# Tuning a nanobody against a Bradyrhizobium DUF6894 protein

A tryptophan, the only one in the target chain, sits on a strand at the binding site of this DUF6894 domain-containing protein from Bradyrhizobium. The site also takes in a helix with aliphatic side chains and loops rich in aspartate and histidine.

Target sequence: MPRYFFHIHDGHSVLDDVGLDLPDISAARTTAIELSGEILKHDVMDPLLHYISWQVEVSDSPELGGRSLFVLQFSVEG

Starting nanobody: EVQLVESGGGVVQPGGSLRLSCAASGFTSSFYKMYWYRQAAGIERELIAAIRRNGRTAYVDSVKGRFTISRDNSENTMYLQMNSLRAEDTGLYYCARLELIPLPGGRVEFHKSWGQGTLVTVSS

Modelled complex:
Amino acid sequence: MPRYFFHIHDGHSVLDDVGLDLPDISAARTTAIELSGEILKHDVMDPLLHYISWQVEVSDSPELGGRSLFVLQFSVEG
Amino acid sequence: EVQLVESGGGVVQPGGSLRLSCAASGFTSSFYKMYWYRQAAGIERELIAAIRRNGRTAYVDSVKGRFTISRDNSENTMYLQMNSLRAEDTGLYYCARLELIPLPGGRVEFHKSWGQGTLVTVSS
Repeated sequence: MPRYFFHIHDGHSVLDDVGLDLPDISAARTTAIELSGEILKHDVMDPLLHYISWQVEVSDSPELGGRSLFVLQFSVEG
Repeated sequence: EVQLVESGGGVVQPGGSLRLSCAASGFTSSFYKMYWYRQAAGIERELIAAIRRNGRTAYVDSVKGRFTISRDNSENTMYLQMNSLRAEDTGLYYCARLELIPLPGGRVEFHKSWGQGTLVTVSS
């Protein structure tokens, strides 16, 4: 199974140095959506929420600068 | 692990000002948010201000225009500038830090840390 790495960026990077073995890119996309939902759930439940800007990057590398397979970008302006 | 130490509390007259500090250590450079809470006697803690890692700030209505949250460039110390203080601002002021902790397999955990509080008393 290919290994996918799930990095989080908001101006700074939180790197996934372990990754997850998944059957294909479709499974990686589902995982990335679920991760994004957990982050967003914490943001949305914040009673002072007025701004969101971050992304989840799915990469083939545990390190910054690897191949970016796709990115989920979240932005809320208020 | 994460340690938060508040300082700057004291006794002040109505209309006065105070500046609180929250010194943070033991954190990772993770995705995080920082908060100020306050607690009056016999009441549950109230969230009053927040600052995100990217510098965005937010306030509850009761303190907007009077309180300003900020941090230094190192991101080790957060501040709360409190102006035009009123008797109802009396309470124990806590800082808090919410961190995202990456876990294996594209999972995350959120961990919230608290300081011990610094007392603010507004009395004539």

All structures and rankings here are predictions, and none has been checked by experiment. Each step is compared with the parent sequence, meaning the best design up to that point.

## The CDR loops and their target partners

The first step, F31H/R52M, ranks worse than the start. In the parent sequence, CDR1 Phe31 rests on target Asp10 and Val14, while CDR2 Arg52 hydrogen-bonds to the backbone of target Tyr51. Methionine cannot donate that bond, but the variant has no reliable modelled pose, and either substitution could be responsible.

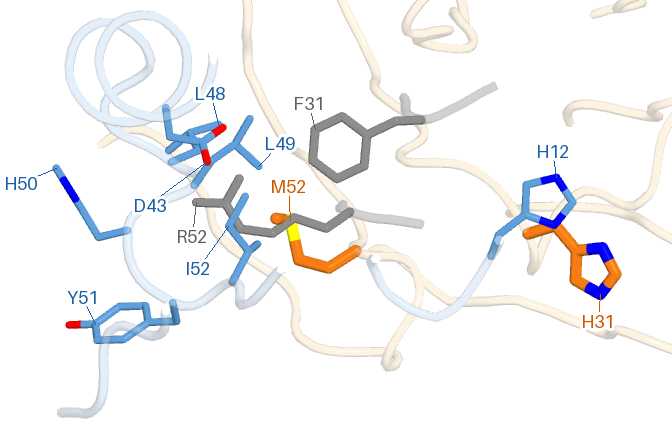
R52M and F31H near target His12, Asp43 and Tyr51, with old side chains gray, new ones orange and target residues blue. Here and below, any dashes link polar atoms that lie close in one sampled model; only those that persist from model to model count as bonds in the text.

With F110L in CDR3, predicted affinity decreases. Phe110 lies against Ile39 and His42 on the target helix. The variant cannot be placed with confidence, though a smaller leucine plausibly covers that patch less well than a ring.

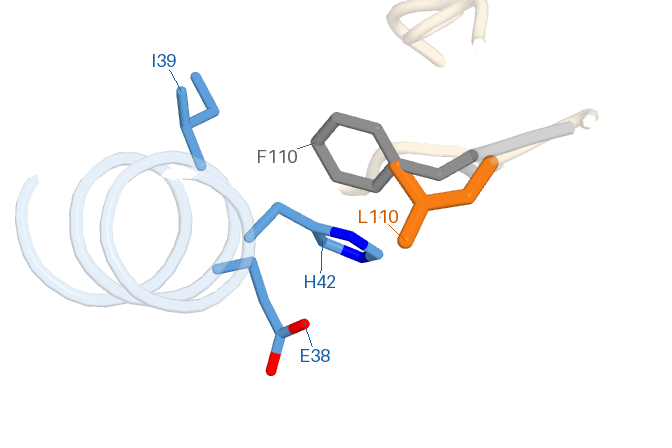
F110L laid onto the earlier pose, beside target Glu38, Ile39 and His42.

F31T/G106E comes out behind in the prediction. It removes the ring at binder position 31 and puts a charge where CDR3 Gly106 grazes target Phe6 and Leu35. A carboxylate seems ill suited to those nonpolar neighbours, but no dependable pose confirms this.

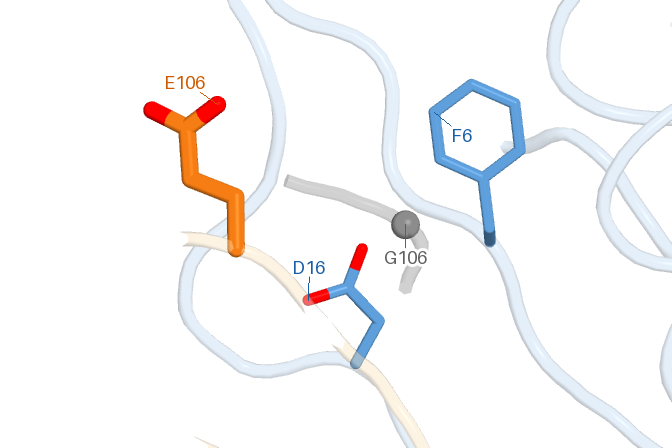
G106E overlaid on the earlier pose, with target Phe6 and Asp16.

F31R/R52W also scores below the parent sequence. The same Phe31 packing and Arg52 hydrogen bond are at stake, and the docking is again too uncertain to show which matters. The starting design stays in place.

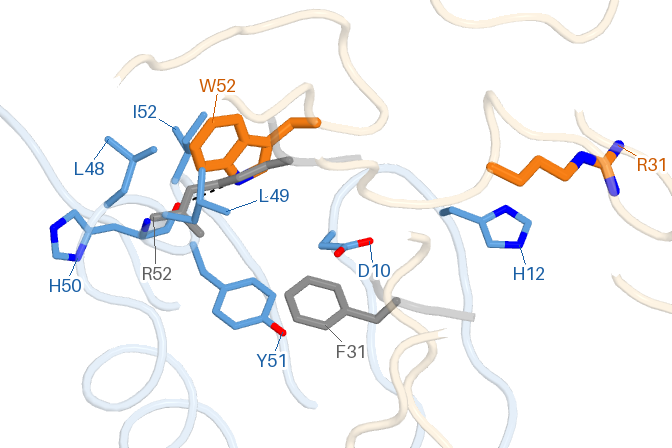
R52W and F31R with target Asp10, His12 and Leu48 through Ile52.

## Around the target's Asp46 loop

R52Y/L100M ranks far better and becomes the parent sequence. Binder Tyr52 trades arginine's backbone bond for hydrogen bonds to target Asp46 and the Leu49 backbone, packing against both residues. Binder Tyr35 also settles against Asp46. In CDR3, Met100 keeps leucine's partners, target Ile8 and Ile39. The new contacts suggest that a ring with a polar tip suits this loop, although methionine may share the credit.

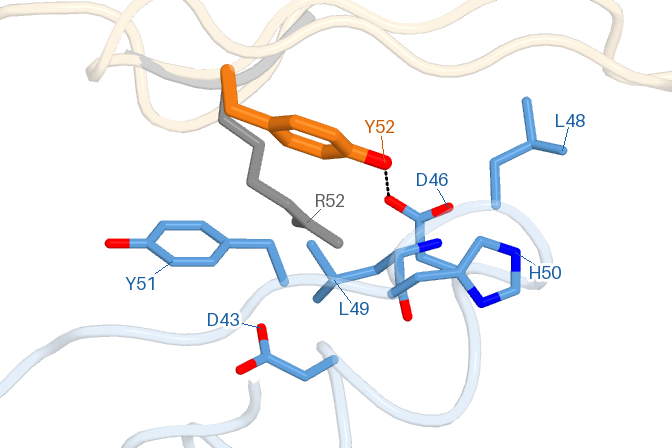
R52Y among target Asp46, Leu48, Leu49 and Tyr51.

A50F is expected to reduce affinity sharply. CDR2 Ala50 only brushes target Leu48, and with phenylalanine there is no trustworthy pose. The likely reading is that a ring has no room here.

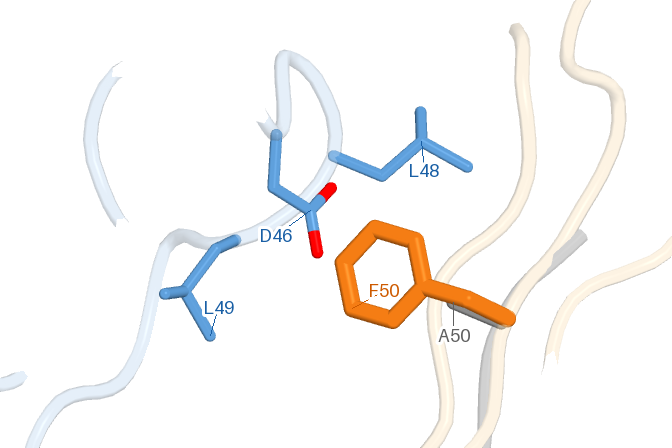
A50F placed on the earlier pose, near target Asp46, Leu48 and Leu49.

K33R leaves the ranking essentially level. Like lysine, arginine at this CDR1 position forms salt bridges with target Asp43 and Asp46. It adds packing on Asp43 and a bond to the target His42 backbone, while binder Pro104 loses target Val18. The shared positive charge seems to be what counts, and Lys33 is kept.

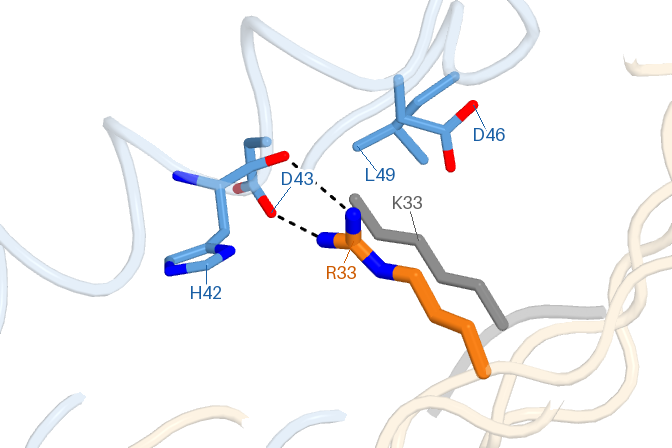
K33R facing target His42, Asp43 and Asp46.

Y52W scores below the parent sequence. Tyrosine's hydrogen bonds disappear, and the indole only skims target Asp46, Leu48 and Tyr51. Aromatic character alone is apparently not enough.

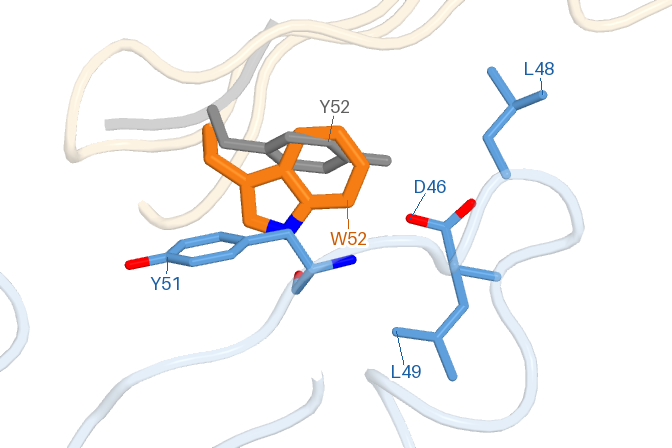
Y52W beside target Asp46, Leu48 and Tyr51.

For Y52L/R107G, predicted affinity decreases steeply. Leucine cannot reproduce tyrosine's bonds to the target loop. CDR3 Arg107 has only glancing contact with target Leu35, but glycine could make CDR3 floppier. With no credible pose, these remain guesses.

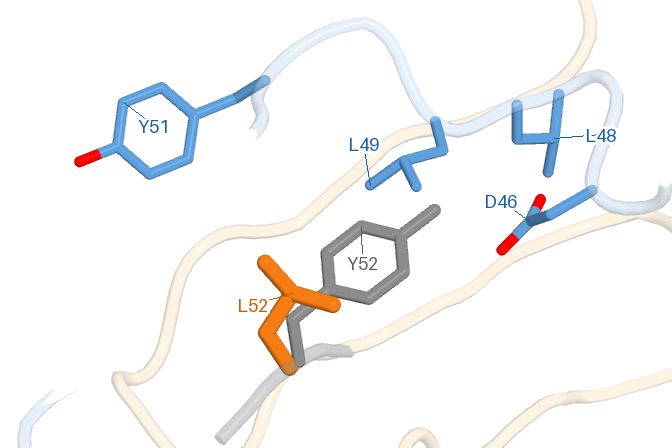
Y52L superimposed on the earlier pose, with target Asp46, Leu49 and Tyr51.

## CDR2 and the tip of CDR3

R53S/P102L comes out ahead in the prediction, and both substitutions carry forward. Binder Arg53 packs against target Asp10 and His12 and forms a salt bridge with Asp10. Serine instead hydrogen-bonds to Asp10, and binder Ser30 now meets His12. In CDR3, Leu102 keeps proline's contact with target Val14 and extends to Asp16. Either a compact polar residue or a longer nonpolar reach could explain the gain.

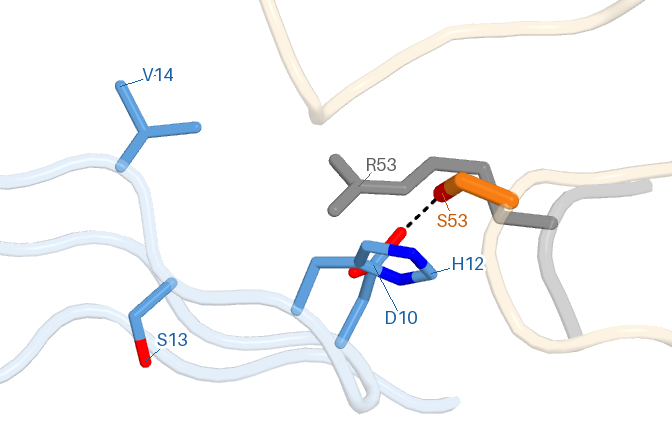
R53S at the target loop containing Asp10, His12 and Val14.

A58Q/R107M ranks far worse. CDR2 Ala58 sits against target Leu48, whereas glutamine bonds to that residue's backbone and leans on target His50. Met107, like arginine, hardly reaches target Leu35, which binder Leu102 now contacts. These contacts do not explain so large a drop.

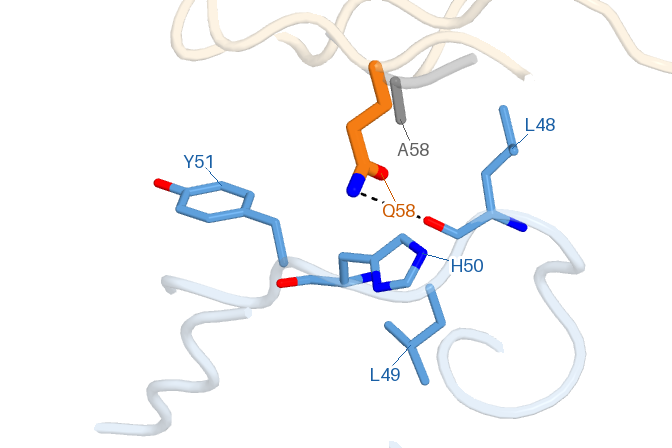
A58Q alongside target Leu48, Leu49 and His50.

G106P is expected to enhance affinity and joins the parent sequence. Where glycine barely meets target Thr31 and Leu35, proline packs against both and against Phe6. Binder Leu102 also gains Leu35, although binder Val108 loses it and Ala58 loses target Leu48. Proline probably fills a nonpolar patch, and its ring may also stiffen the CDR3 turn.

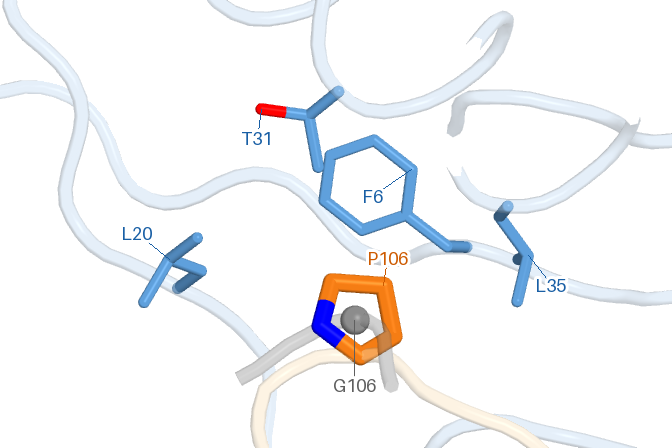
G106P with target Phe6, Leu20, Thr31 and Leu35.

## Around the target's Asp10 and Trp54

S53I/N54F falls far behind in the prediction. In the parent sequence, binder Ser53 now hydrogen-bonds to target Asp10 and His12, and Asn54 to target Tyr51. The variant docks differently, with Ile53 on target Asp43 and Phe54 against target Ile8, His9, Asp10, Tyr51 and Trp54. That packing apparently fails to make up for the lost polar bonds.

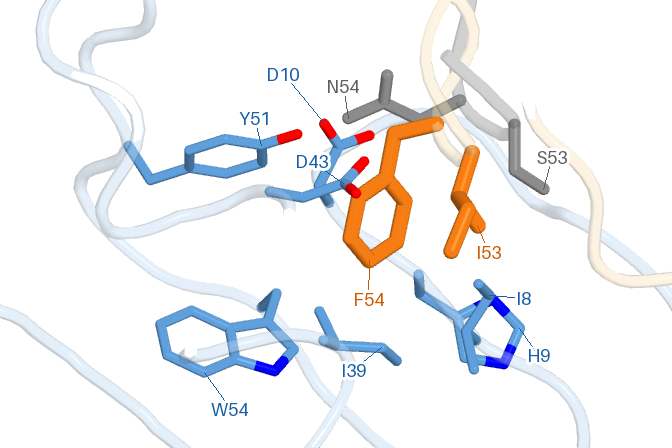
N54F and S53I near target Asp10, Asp43, Tyr51 and Trp54, with the old binder laid onto the new pose.

Y32G ranks worse than the parent sequence. CDR1 Tyr32 nestles against target Asp10, Asp43 and Trp54, hydrogen-bonding to Asp43 and Trp54, while glycine holds no lasting contact. Binder Ala58 regains target Leu48, but Lys33 loses its bridge to target Asp46 and Ser53 its bonds to target His12. The tyrosine may therefore help position its neighbours too.

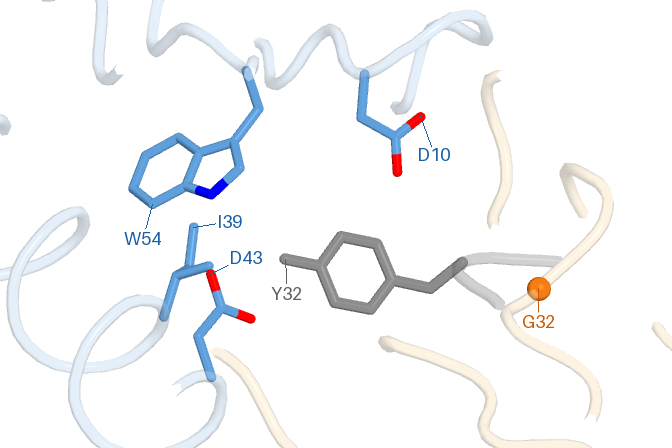
Y32G with target Asp10, Ile39, Asp43 and Trp54.

Y32G/Y52F scores far below the parent sequence. Gly32 again makes no stable contact. Binder Tyr52, which by now bonds to the target Leu48 backbone and rests on Tyr51, gives way to a ring that merely grazes Asp46 and Leu48. Binder Phe31 picks up target Ile8, Asp10 and Val14, while Ser53 loses its Asp10 packing and His12 bonds. The drop exceeds that of Y32G alone, which suggests that the Tyr52 hydroxyl matters.

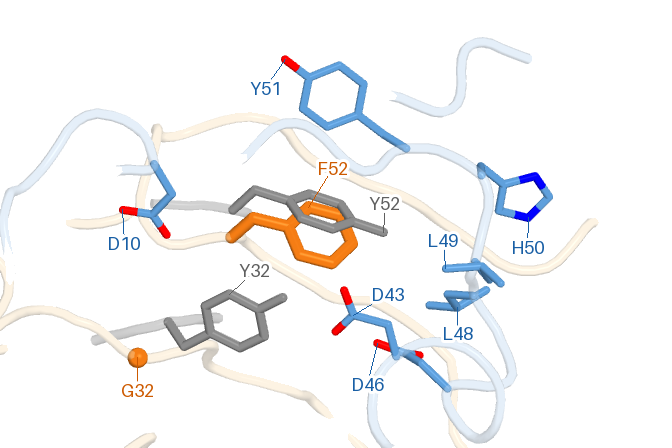
Y32G and Y52F with target Asp10, Asp43, Asp46 and Leu48.

S53R/M100F is expected to reduce affinity greatly. Arg53 lies against target His12 without serine's hydrogen bonds, and Phe100 gives up methionine's hold on target Ile8 and Ile39. Binder Ser30 and Tyr32 lose contacts as Phe31, Tyr52 and Ala58 gain others. Either bulkier side chain might be disturbing the fit.

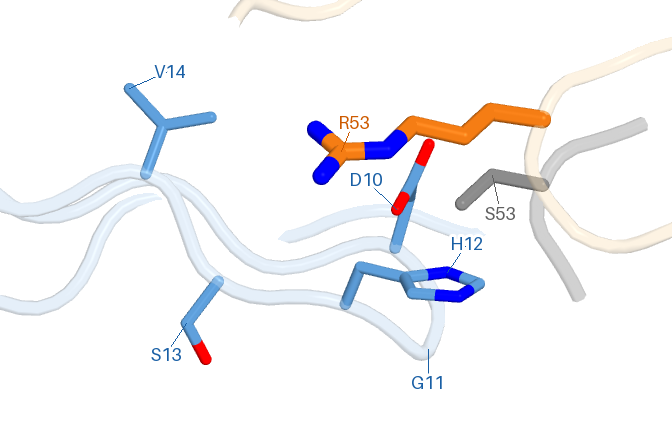
S53R next to target Asp10, Gly11, His12 and Val14.

## The whole interface

The best design carries R52Y/R53S/L100M/P102L/G106P. It ranks far better than the start, and its interface is predicted with confidence.

Final nanobody: EVQLVESGGGVVQPGGSLRLSCAASGFTSSFYKMYWYRQAAGIERELIAAIYSNGRTAYVDSVKGRFTISRDNSENTMYLQMNSLRAEDTGLYYCARLEMILLPGPRVEFHKSWGQGTLVTVSS

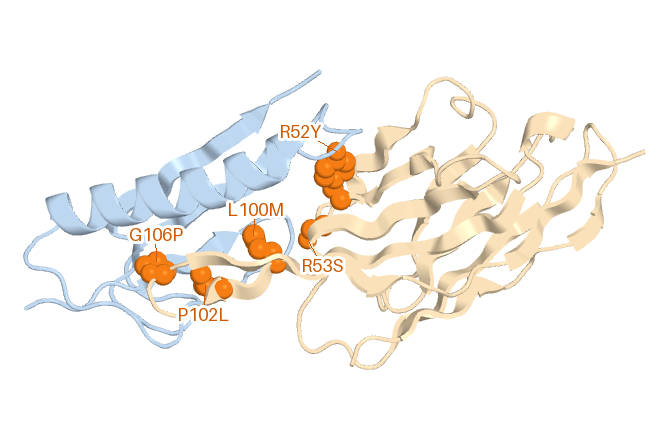
The final complex, with the target pale blue, the binder pale orange and side chains that differ from the start as orange spheres.

In CDR1 and CDR2, the predictions favor side chains that combine packing with polar bonds. Tyr32 engages target Asp43 and Trp54, Tyr52 holds the target's Leu48 loop, and lysine or arginine at binder position 33 pairs with target Asp43 and Asp46. Small polar residues appear to suit binder positions 53 and 54, though neither is tested alone.

In CDR3, they favor nonpolar coverage: Pro106 on target Phe6, Thr31 and Leu35, and Phe110 on target Ile39 and His42. Met100 on target Ile8 and Ile39 and Leu102 on target Val14 fit the pattern, with support only from paired substitutions.

On the binder, the predictions argue against a bulky ring at 50, glycine at 32, replacing Tyr52 and trimming Phe110 to leucine. Variants that replace Phe31, enlarge Ala58 or put glutamate at 106 also rank worse, but always alongside another substitution.